A minibinder against the very short patch repair endonuclease of Erythrobacter

The starting design was a 63-residue helical minibinder, lying with its first helix across an aromatic patch on the DNA mismatch endonuclease of very short patch repair from Erythrobacter sp. EC-HK427. All structures and all changes in binding described here were computational estimates, not measurements.

Target sequence: MSGIRDRDTAPEMLIRSGLHRMGFRYRLHDKKLPGRPDLVFPSRRAAIEVRGCFWHGHDCNLFRWPGTRPEFWRRKISTNIARDARNRNALLNAGWRLAEVWECQLKGRERQALEPVLQQLREFLEGDARHLVLGKDRTVDSHI

Starting binder: QFDPEDYVEEIYLHHREEIAAQLRRDPGEEGARRVFDRVVPPDDEDAEEVFEAFLRRFRRLAQ

Backbone model:
């Protein structure tokens, strides 16, 4: 397990395997929760979402508007951003704690080292913060 | 209108490294499905329509 290169593995998998190695256990994509978060820690009432920067319209160097079909892509990305906000609010209002990790934290020219990212997530899981965002907390449609 | 090839192009552009890694592990249809489901949002309403086009390109890259 520990021999996998970070560049060869999706950010969600890096986080899953890293947290598991640290001793955390979790459920995946719990259908009973708003947005079916990637990782769910019931005993801690916490969830972690790993968001693809393109698909979720993150205002960072991994996002660009596609060159073709601009109305299709604007609708799709805007719908995802709005849905993300609704799901986040529903989770928080239901008493869950949420960490959101943007893909660019572990991918691309602005990526961080894996271990500091995992440490921040460990601190979130072991503490009582309600909401954590790793990456710039801004989307291309910031008025949603 | 919607064109599956345009969608597939964006998948490959934004997930090139993940797809390349999957090609090395399992270049078959099951490998294609695994990486597709990992990188495309699960609630994307157009995703199932484009999987066949994604698989065709995946197989070409595997050769």
């Amino acid at each position: 397990m520990s021999g996998i290169r970070d560049r060869d593995t999706a950010p969600e998998m890096l986080i899953r395997s890293g947290l598991h190695r640290m001793g955390f256990r979790y459920r995946l994509h719990d259908k009973k929760l708003p947005g079916r978060p990637d990782l769910v820690f019931p005993s801690r009432r916490a969830a972690i979402e790993v968001r693809g920067c393109f698909w979720h319209g993150h205002d960072c160097n991994l996002f660009r508007w596609p060159g073709t079909r601009p109305e299709f892509w604007r609708r799709k990305i805007s719908t995802n951003i709005a849905r993300d906000a609704r799901n986040r609010n529903a989770l928080l209002n239901a008493g869950w704690r949420l960490a959101e990790v943007w893909e660019c934290q572990l991918k691309g020219r602005e990526r961080q080292a894996l271990e500091p990212v995992l440490q921040q997530l460990r601190e979130f899981l072991e503490g009582d913060a309600r909401h954590l965002v790793l990456g710039k907390d801004r989307t291309v449609d910031s008025h949603i | 209108q919607f064109d599956p090839e345009d969608y597939v192009e964006e998948i490959y552009l934004h997930h090139r490294e993940e797809i390349a890694a999957q090609l090395r592990r399992d270049p078959g249809e099951e490998g294609a499905r695994r990486v597709f489901d990992r990188v495309v949002p699960p609630d994307d309403e157009d995703a199932e329509e484009v999987f066949e086009a994604f698989l065709r390109r995946f197989r070409r890259l595997a050769q």

From that helix, binder Tyr7, Glu10, Ile11 and His14 covered the patch, formed by target Phe54, Trp55, Phe72 and Trp73. The loop after the second helix also met target Trp55, while binder Asp43, Asp44 and Asp46 paired with target Arg83 and Lys76. Each mutant was made from, and compared with, the best design so far, called the working design. Residues below are the binder's unless marked as the target's.

Mutant 1. With p.Asp6Glu and p.His15Tyr, predicted binding improved, and this became the working design. The longer Glu6 formed a salt bridge with target Arg69, which aspartate had only grazed. Tyr15 kept the hydrogen bond to target Trp55, added one to target Glu103 and packed against both. Either mutation could have supplied the gain.

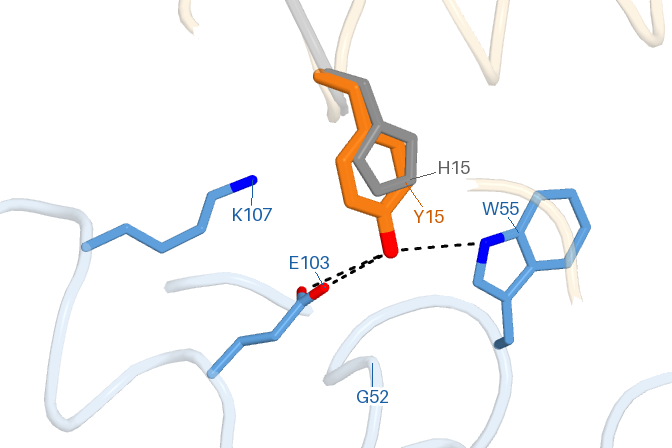
The site of p.His15Tyr with target Trp55 and Glu103, showing the old side chain in gray, the new in orange and target residues in blue. Here and below, any dashes link polar atoms that lie close in one sampled model; the discussion ignores those that don't recur across predictions.

Mutant 2. The pair p.Phe2Val and p.Glu10Gln was predicted to bind better and was carried forward. Val2 still touched target Phe72. Gln10 gave up a salt bridge to target Arg64 but stayed against target Phe54, Pro66 and Trp73, where a neutral amide may be cheaper to bury than a carboxylate. Glu6 also gained a hydrogen bond to target Trp73.

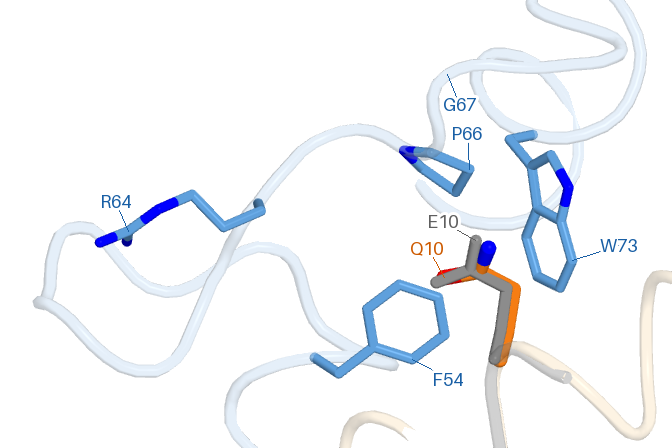
The site of p.Glu10Gln with target Phe54, Arg64, Pro66 and Trp73.

Mutant 3. For p.Glu17Arg with p.Asp44Leu, the prediction in a word was worse. Arg17 brought a positive charge close to target Arg7. Leu44 could not keep the salt bridge to target Lys76, and Asp46 lost its bridge too, so both mutations looked electrostatically costly.

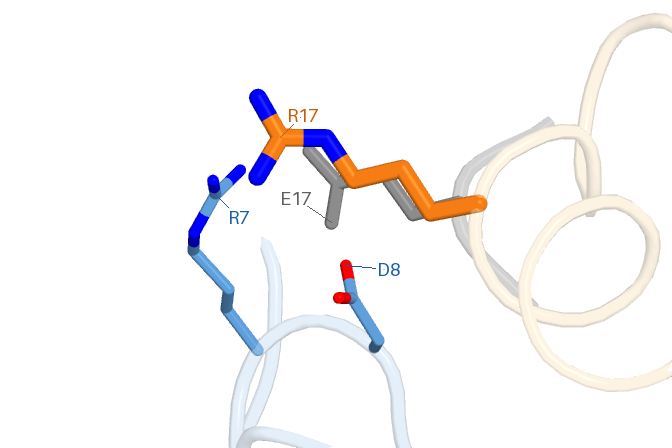
The site of p.Glu17Arg with target Arg7 and Asp8.

Mutant 4. After p.Val2Gln and p.Gln10Met, expected affinity fell far below that of the working design. Gln2 left target Phe72, plausibly giving up a useful hydrophobic contact. Met10 packed against the same residues as glutamine, so its contacts revealed no penalty.

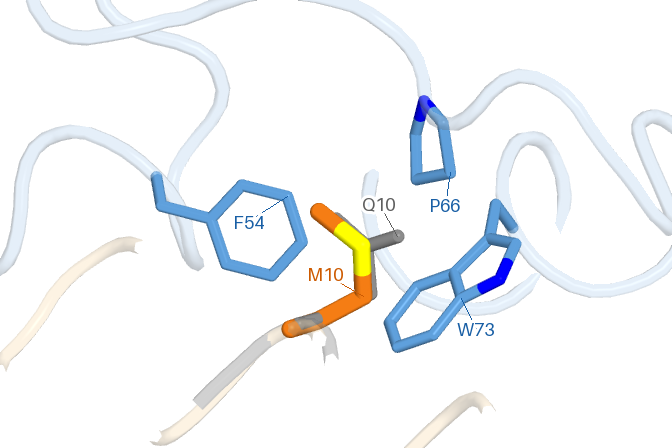
The site of p.Gln10Met with target Phe54, Pro66 and Trp73.

Mutant 5. With p.His14Tyr and p.Val39Gln, modelled binding deteriorated sharply. Tyr14 made new contacts, including hydrogen bonds to target Glu103 and the backbone of target Cys53. However, Gln39 lost the backbone hydrogen bond to target Trp55, and Val40 lost its packing on that ring. Gains at one site may have come at the expense of the fit around the tryptophan.

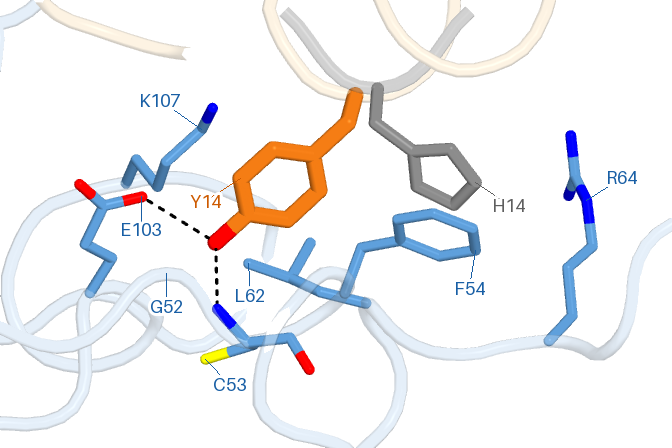
The site of p.His14Tyr with target Cys53, Phe54, Leu62, Glu103 and Lys107.

Mutant 6. Combining p.Glu17Asp and p.Pro41Lys gave a much worse prediction. Position 17 remained marginal to the interface. Lys41 reached target Asp38 and the backbone of target Val50 but abandoned proline's packing on target Trp55, probably a poor trade, since polar groups must shed water to pair.

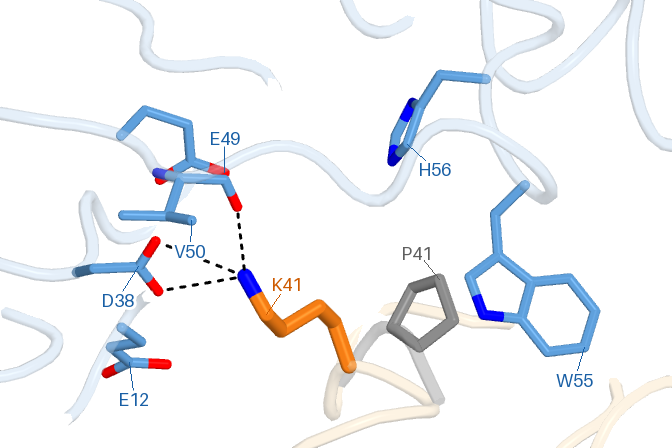
The site of p.Pro41Lys with target Asp38, Val50 and Trp55.

Mutant 7. On p.Ala21Asn with p.Pro41Val, the computed verdict was worse. Asn21 added a hydrogen bond to the backbone of target Asp8, and Val41 touched target Trp55 and His56. Yet Val40 came off target Trp55 and Arg38 off target Met13, suggesting that the loop shifted without proline's constraint.

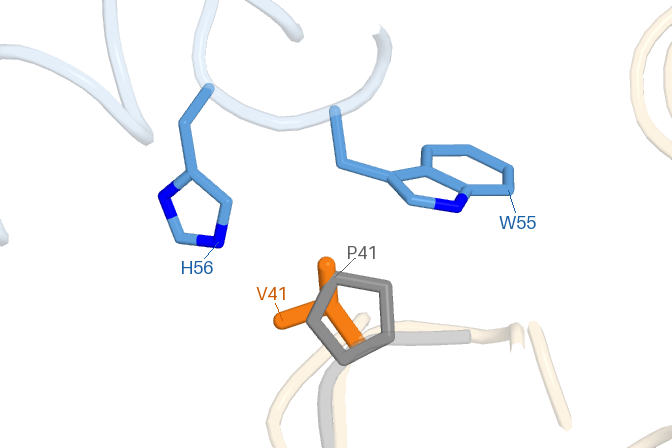
The site of p.Pro41Val with target Trp55 and His56.

Mutant 8. After p.Tyr7Leu and p.Ala21His, a loss of affinity was predicted. Leu7 retained the aromatic neighbours but no longer reached target Lys76, and Tyr15 lost its hydrogen bond to target Trp55. His21 touched target Asp8 as alanine had. The smaller leucine may have filled the patch less well.

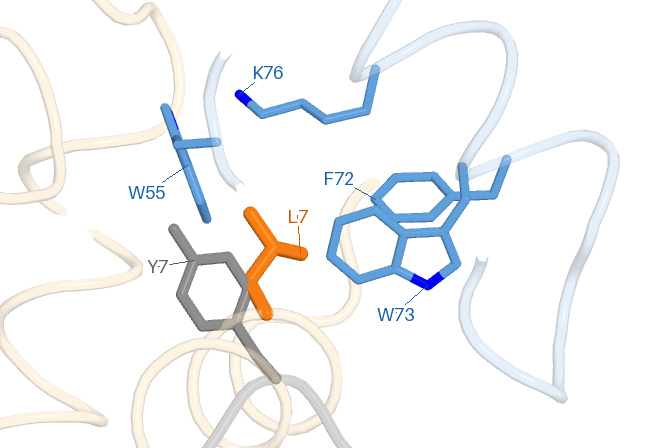
The site of p.Tyr7Leu with target Trp55, Phe72, Trp73 and Lys76.

Mutant 9. With p.Ala21Pro and p.Asp46Pro, predicted binding deteriorated greatly. Pro21 drew away from target Asp8, Pro46 lost both target Phe72 and the salt bridge to target Lys76, and Tyr7 slipped off target Phe72 and Trp73. Proline lacks a backbone amide hydrogen, so it may also have distorted the first helix.

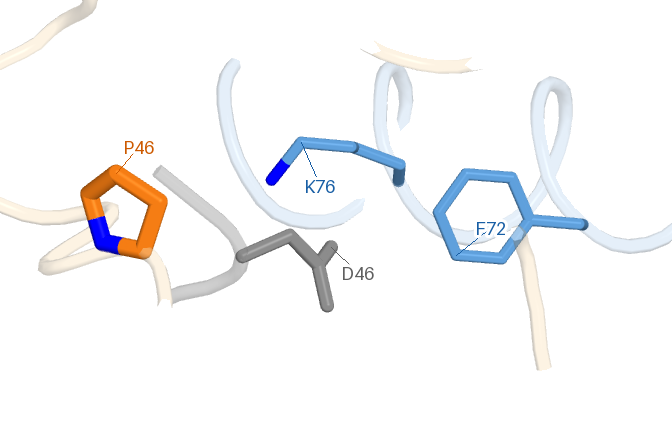
The site of p.Asp46Pro with target Phe72 and Lys76.

Mutant 10. The pair p.Arg25Lys and p.Asp46Leu came out worse in the model. Arg25 had scarcely touched target Asp8, and lysine made no lasting contact. Leu46, like proline, let go of target Phe72 and Lys76. Although Asp43 picked up that lysine, the result suggested a preference for an acid at position 46.

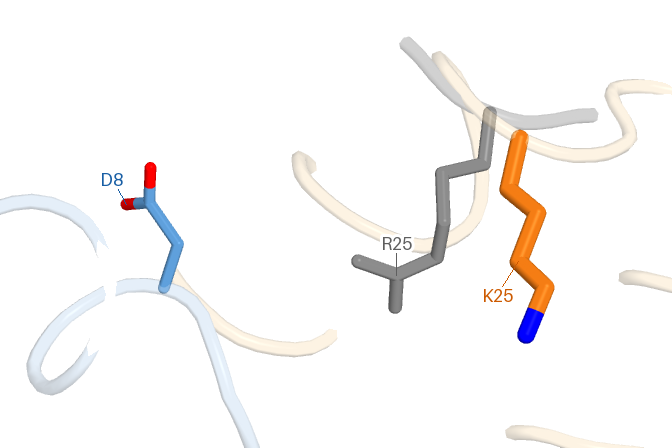
The site of p.Arg25Lys with target Asp8.

Mutant 11. For p.Gln10Val with p.Glu45Met, the prediction was, in short, far worse. Val10 kept glutamine's packing partners, and Met45 lost only a glancing contact with target Lys76. Nearby, Glu6 stopped packing on target Trp73. Valine's poor helix propensity may have mattered, but the contacts hardly explained so large a drop.

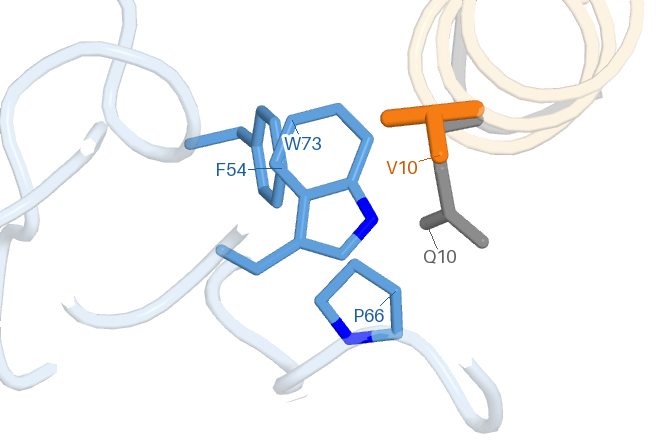
The site of p.Gln10Val with target Phe54, Pro66 and Trp73.

Mutant 12. After p.His14Ile and p.Asp44Asn, computed affinity dropped steeply. Ile14 stayed on target Phe54 but lost the hydrogen bond to the backbone of target Leu62, while neutral Asn44 gave up the salt bridge to target Lys76. Tyr15 and Val40 both stopped packing on target Trp55, which probably added to the cost.

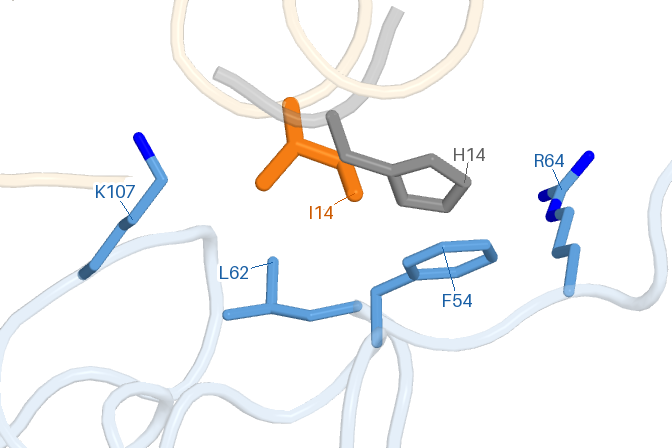
The site of p.His14Ile with target Phe54, Leu62 and Lys107.

Mutant 13. With p.Glu6Trp and p.His14Val, predicted binding weakened. Trp6 spread over target Thr68, Arg69, Phe72 and Trp73, but forfeited glutamate's salt bridge and its hydrogen bonds to target Thr68 and Trp73. Val14 behaved much like isoleucine. Extra nonpolar surface apparently did not repay the lost polar contacts.

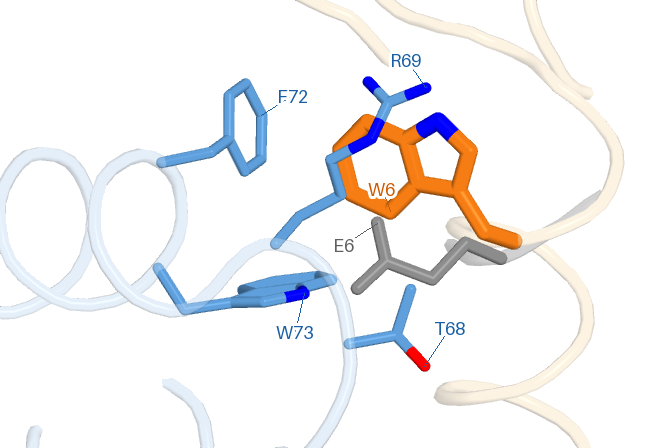
The site of p.Glu6Trp with target Thr68, Arg69, Phe72 and Trp73.

Mutant 14. Combining p.Glu6Lys and p.Asp44Glu was predicted to be far worse than the working design. Lys6 reversed the charge beside target Arg69 and only brushed target Thr68 and Trp73. Glu44 preserved the bridge to target Lys76, making position 6 the likelier cause, although Val40 also left target Trp55.

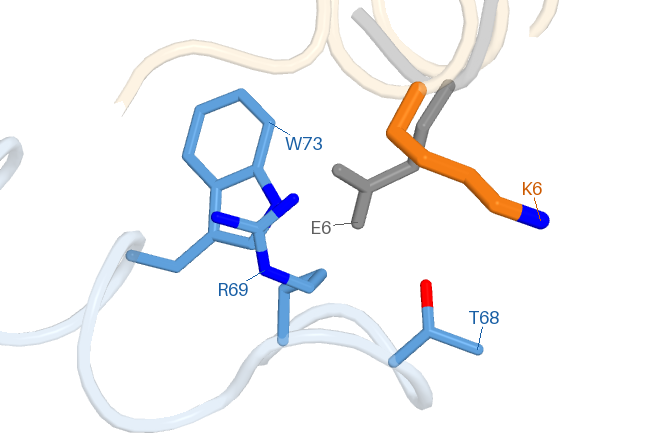
The site of p.Glu6Lys with target Thr68, Arg69 and Trp73.

Mutant 15. For p.Glu9Arg with p.His14Asn, the model's answer was better, and this became the working design. Position 9 made no stable contact before or after. Asn14 kept target Phe54 and the backbone hydrogen bond to target Lys107 but lost the bond to target Leu62, which therefore seemed dispensable. Glu45 gained a salt bridge to target Arg83. The local contacts did not explain the improvement, and neither mutation was tested alone.

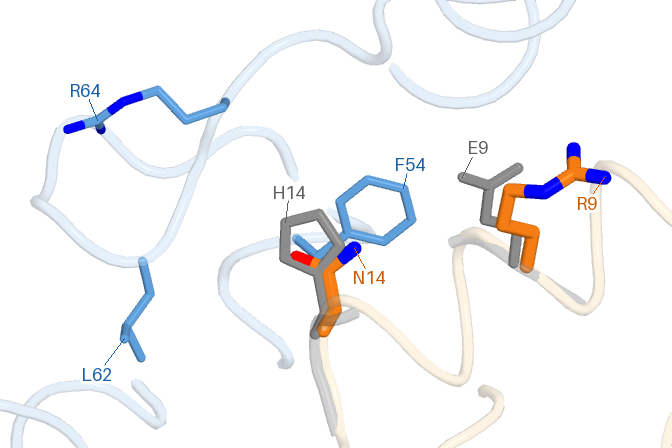
The sites of p.His14Asn and p.Glu9Arg with target Phe54, Leu62 and Arg64.

Mutant 16. After p.Glu18Leu and p.Pro41Leu, a large loss of affinity was expected. Leu18 exchanged the salt bridge to target Lys107 for packing on target Thr9, and Tyr15 stopped packing on target Glu103. Leu41 touched target Trp55 and His56, as valine had, but could not restrain the backbone as proline does.

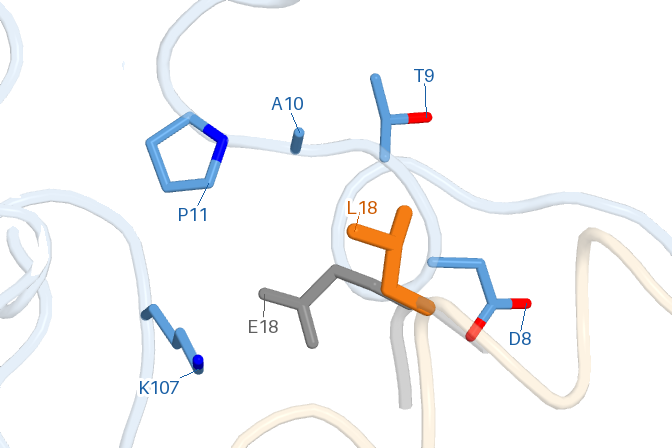
The site of p.Glu18Leu with target Thr9, Ala10 and Lys107.

Mutant 17. With p.Arg25Tyr and p.Pro41Val, modelled binding deteriorated badly. Tyr25 found no lasting partner, and Val41 again met target Trp55 and His56. Far along the interface, Glu6 stopped packing on target Thr68 and Arg69. The recurring losses implicated proline's removal, though it was never tested alone.

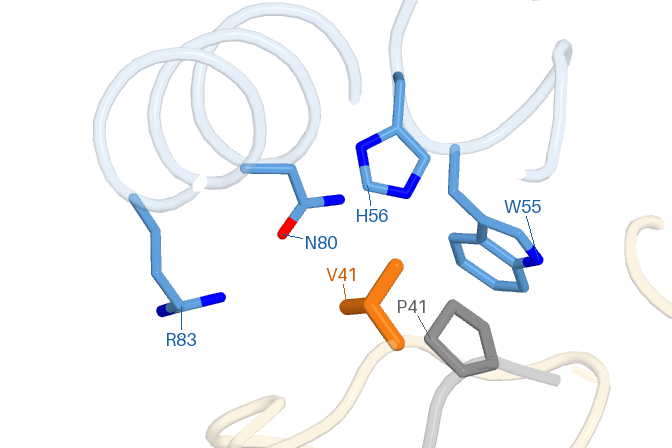
The site of p.Pro41Val with target Trp55, His56, Asn80 and Arg83.

Mutant 18. The pair p.Val2Phe and p.Val40Ile gave a worse prediction. The restored Phe2 packed on target Phe72 and Ile40 on target Trp55, just as the valines had. Glu18 came close to the like charge of target Glu103, but otherwise the contacts offered little explanation.

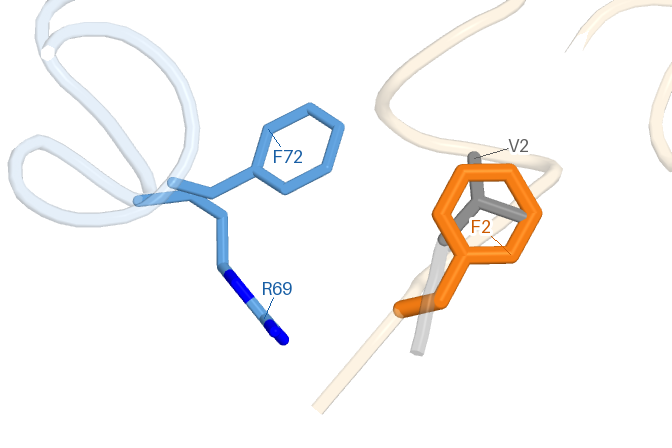
The site of p.Val2Phe with target Arg69 and Phe72.

Mutant 19. On p.Ile11Met with p.Glu18Leu, the computed verdict was worse. Met11 kept isoleucine's contact with target Trp55, while Leu18 again sacrificed the bridge to target Lys107. New salt bridges, from Asp3 to target Arg69 and from Arg24 to target Asp8, apparently did not compensate.

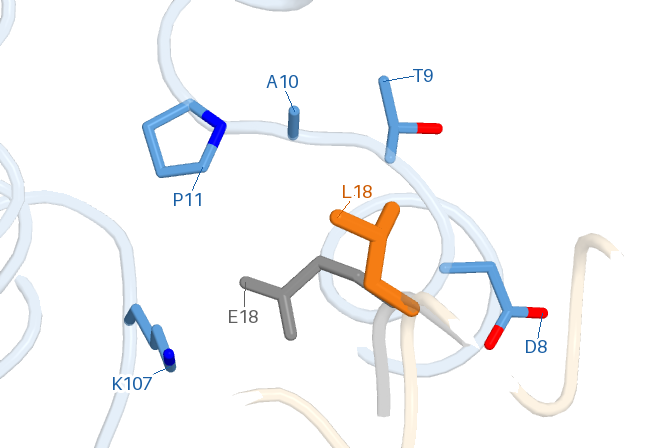
The site of p.Glu18Leu with target Asp8, Thr9, Ala10 and Lys107.

The best design overall was mutant 15, carrying p.Phe2Val, p.Asp6Glu, p.Glu9Arg, p.Glu10Gln, p.His14Asn and p.His15Tyr. It was predicted to bind far better than the starting design, with a confidently modelled interface.

Final binder: QVDPEEYVRQIYLNYREEIAAQLRRDPGEEGARRVFDRVVPPDDEDAEEVFEAFLRRFRRLAQ

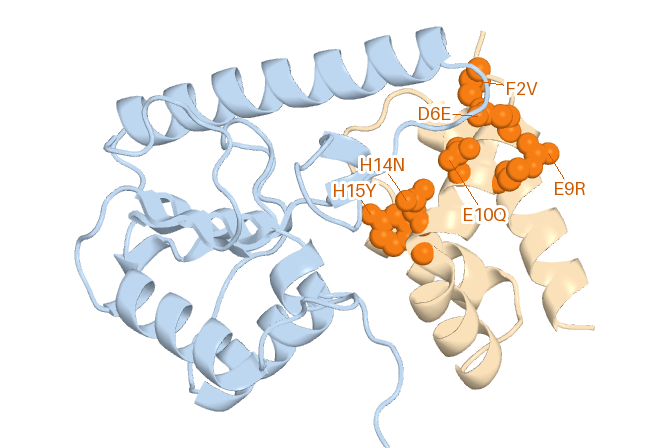
The whole final complex, with the target in pale blue, the binder in pale orange and side chains that differ from the start as orange spheres.

Because mutations came in pairs, the preferences at individual positions remained inferences. The predictions favored close cover of the target's aromatic patch: Tyr7 across its centre, Val2 on target Phe72, and Ile11, Tyr15, Val40 and Pro41 around target Trp55, with the Val39 backbone bonded to it. Beside target Phe54, they favored neutral amides, Gln10 and Asn14. Around the rim they favored acids: Glu6 bonded to target Thr68 and Trp73, Glu18 facing target Lys107, and residues 43 to 46 facing target Lys76 and Arg83.

The predictions argued against replacing Pro41, putting proline in the first helix, stripping charge from the rim, placing positive charges beside target Arg7 or Arg69, and using hydrophobic side chains at positions 10 and 14. New contacts were generally a poor bargain when the fit around target Trp55 loosened.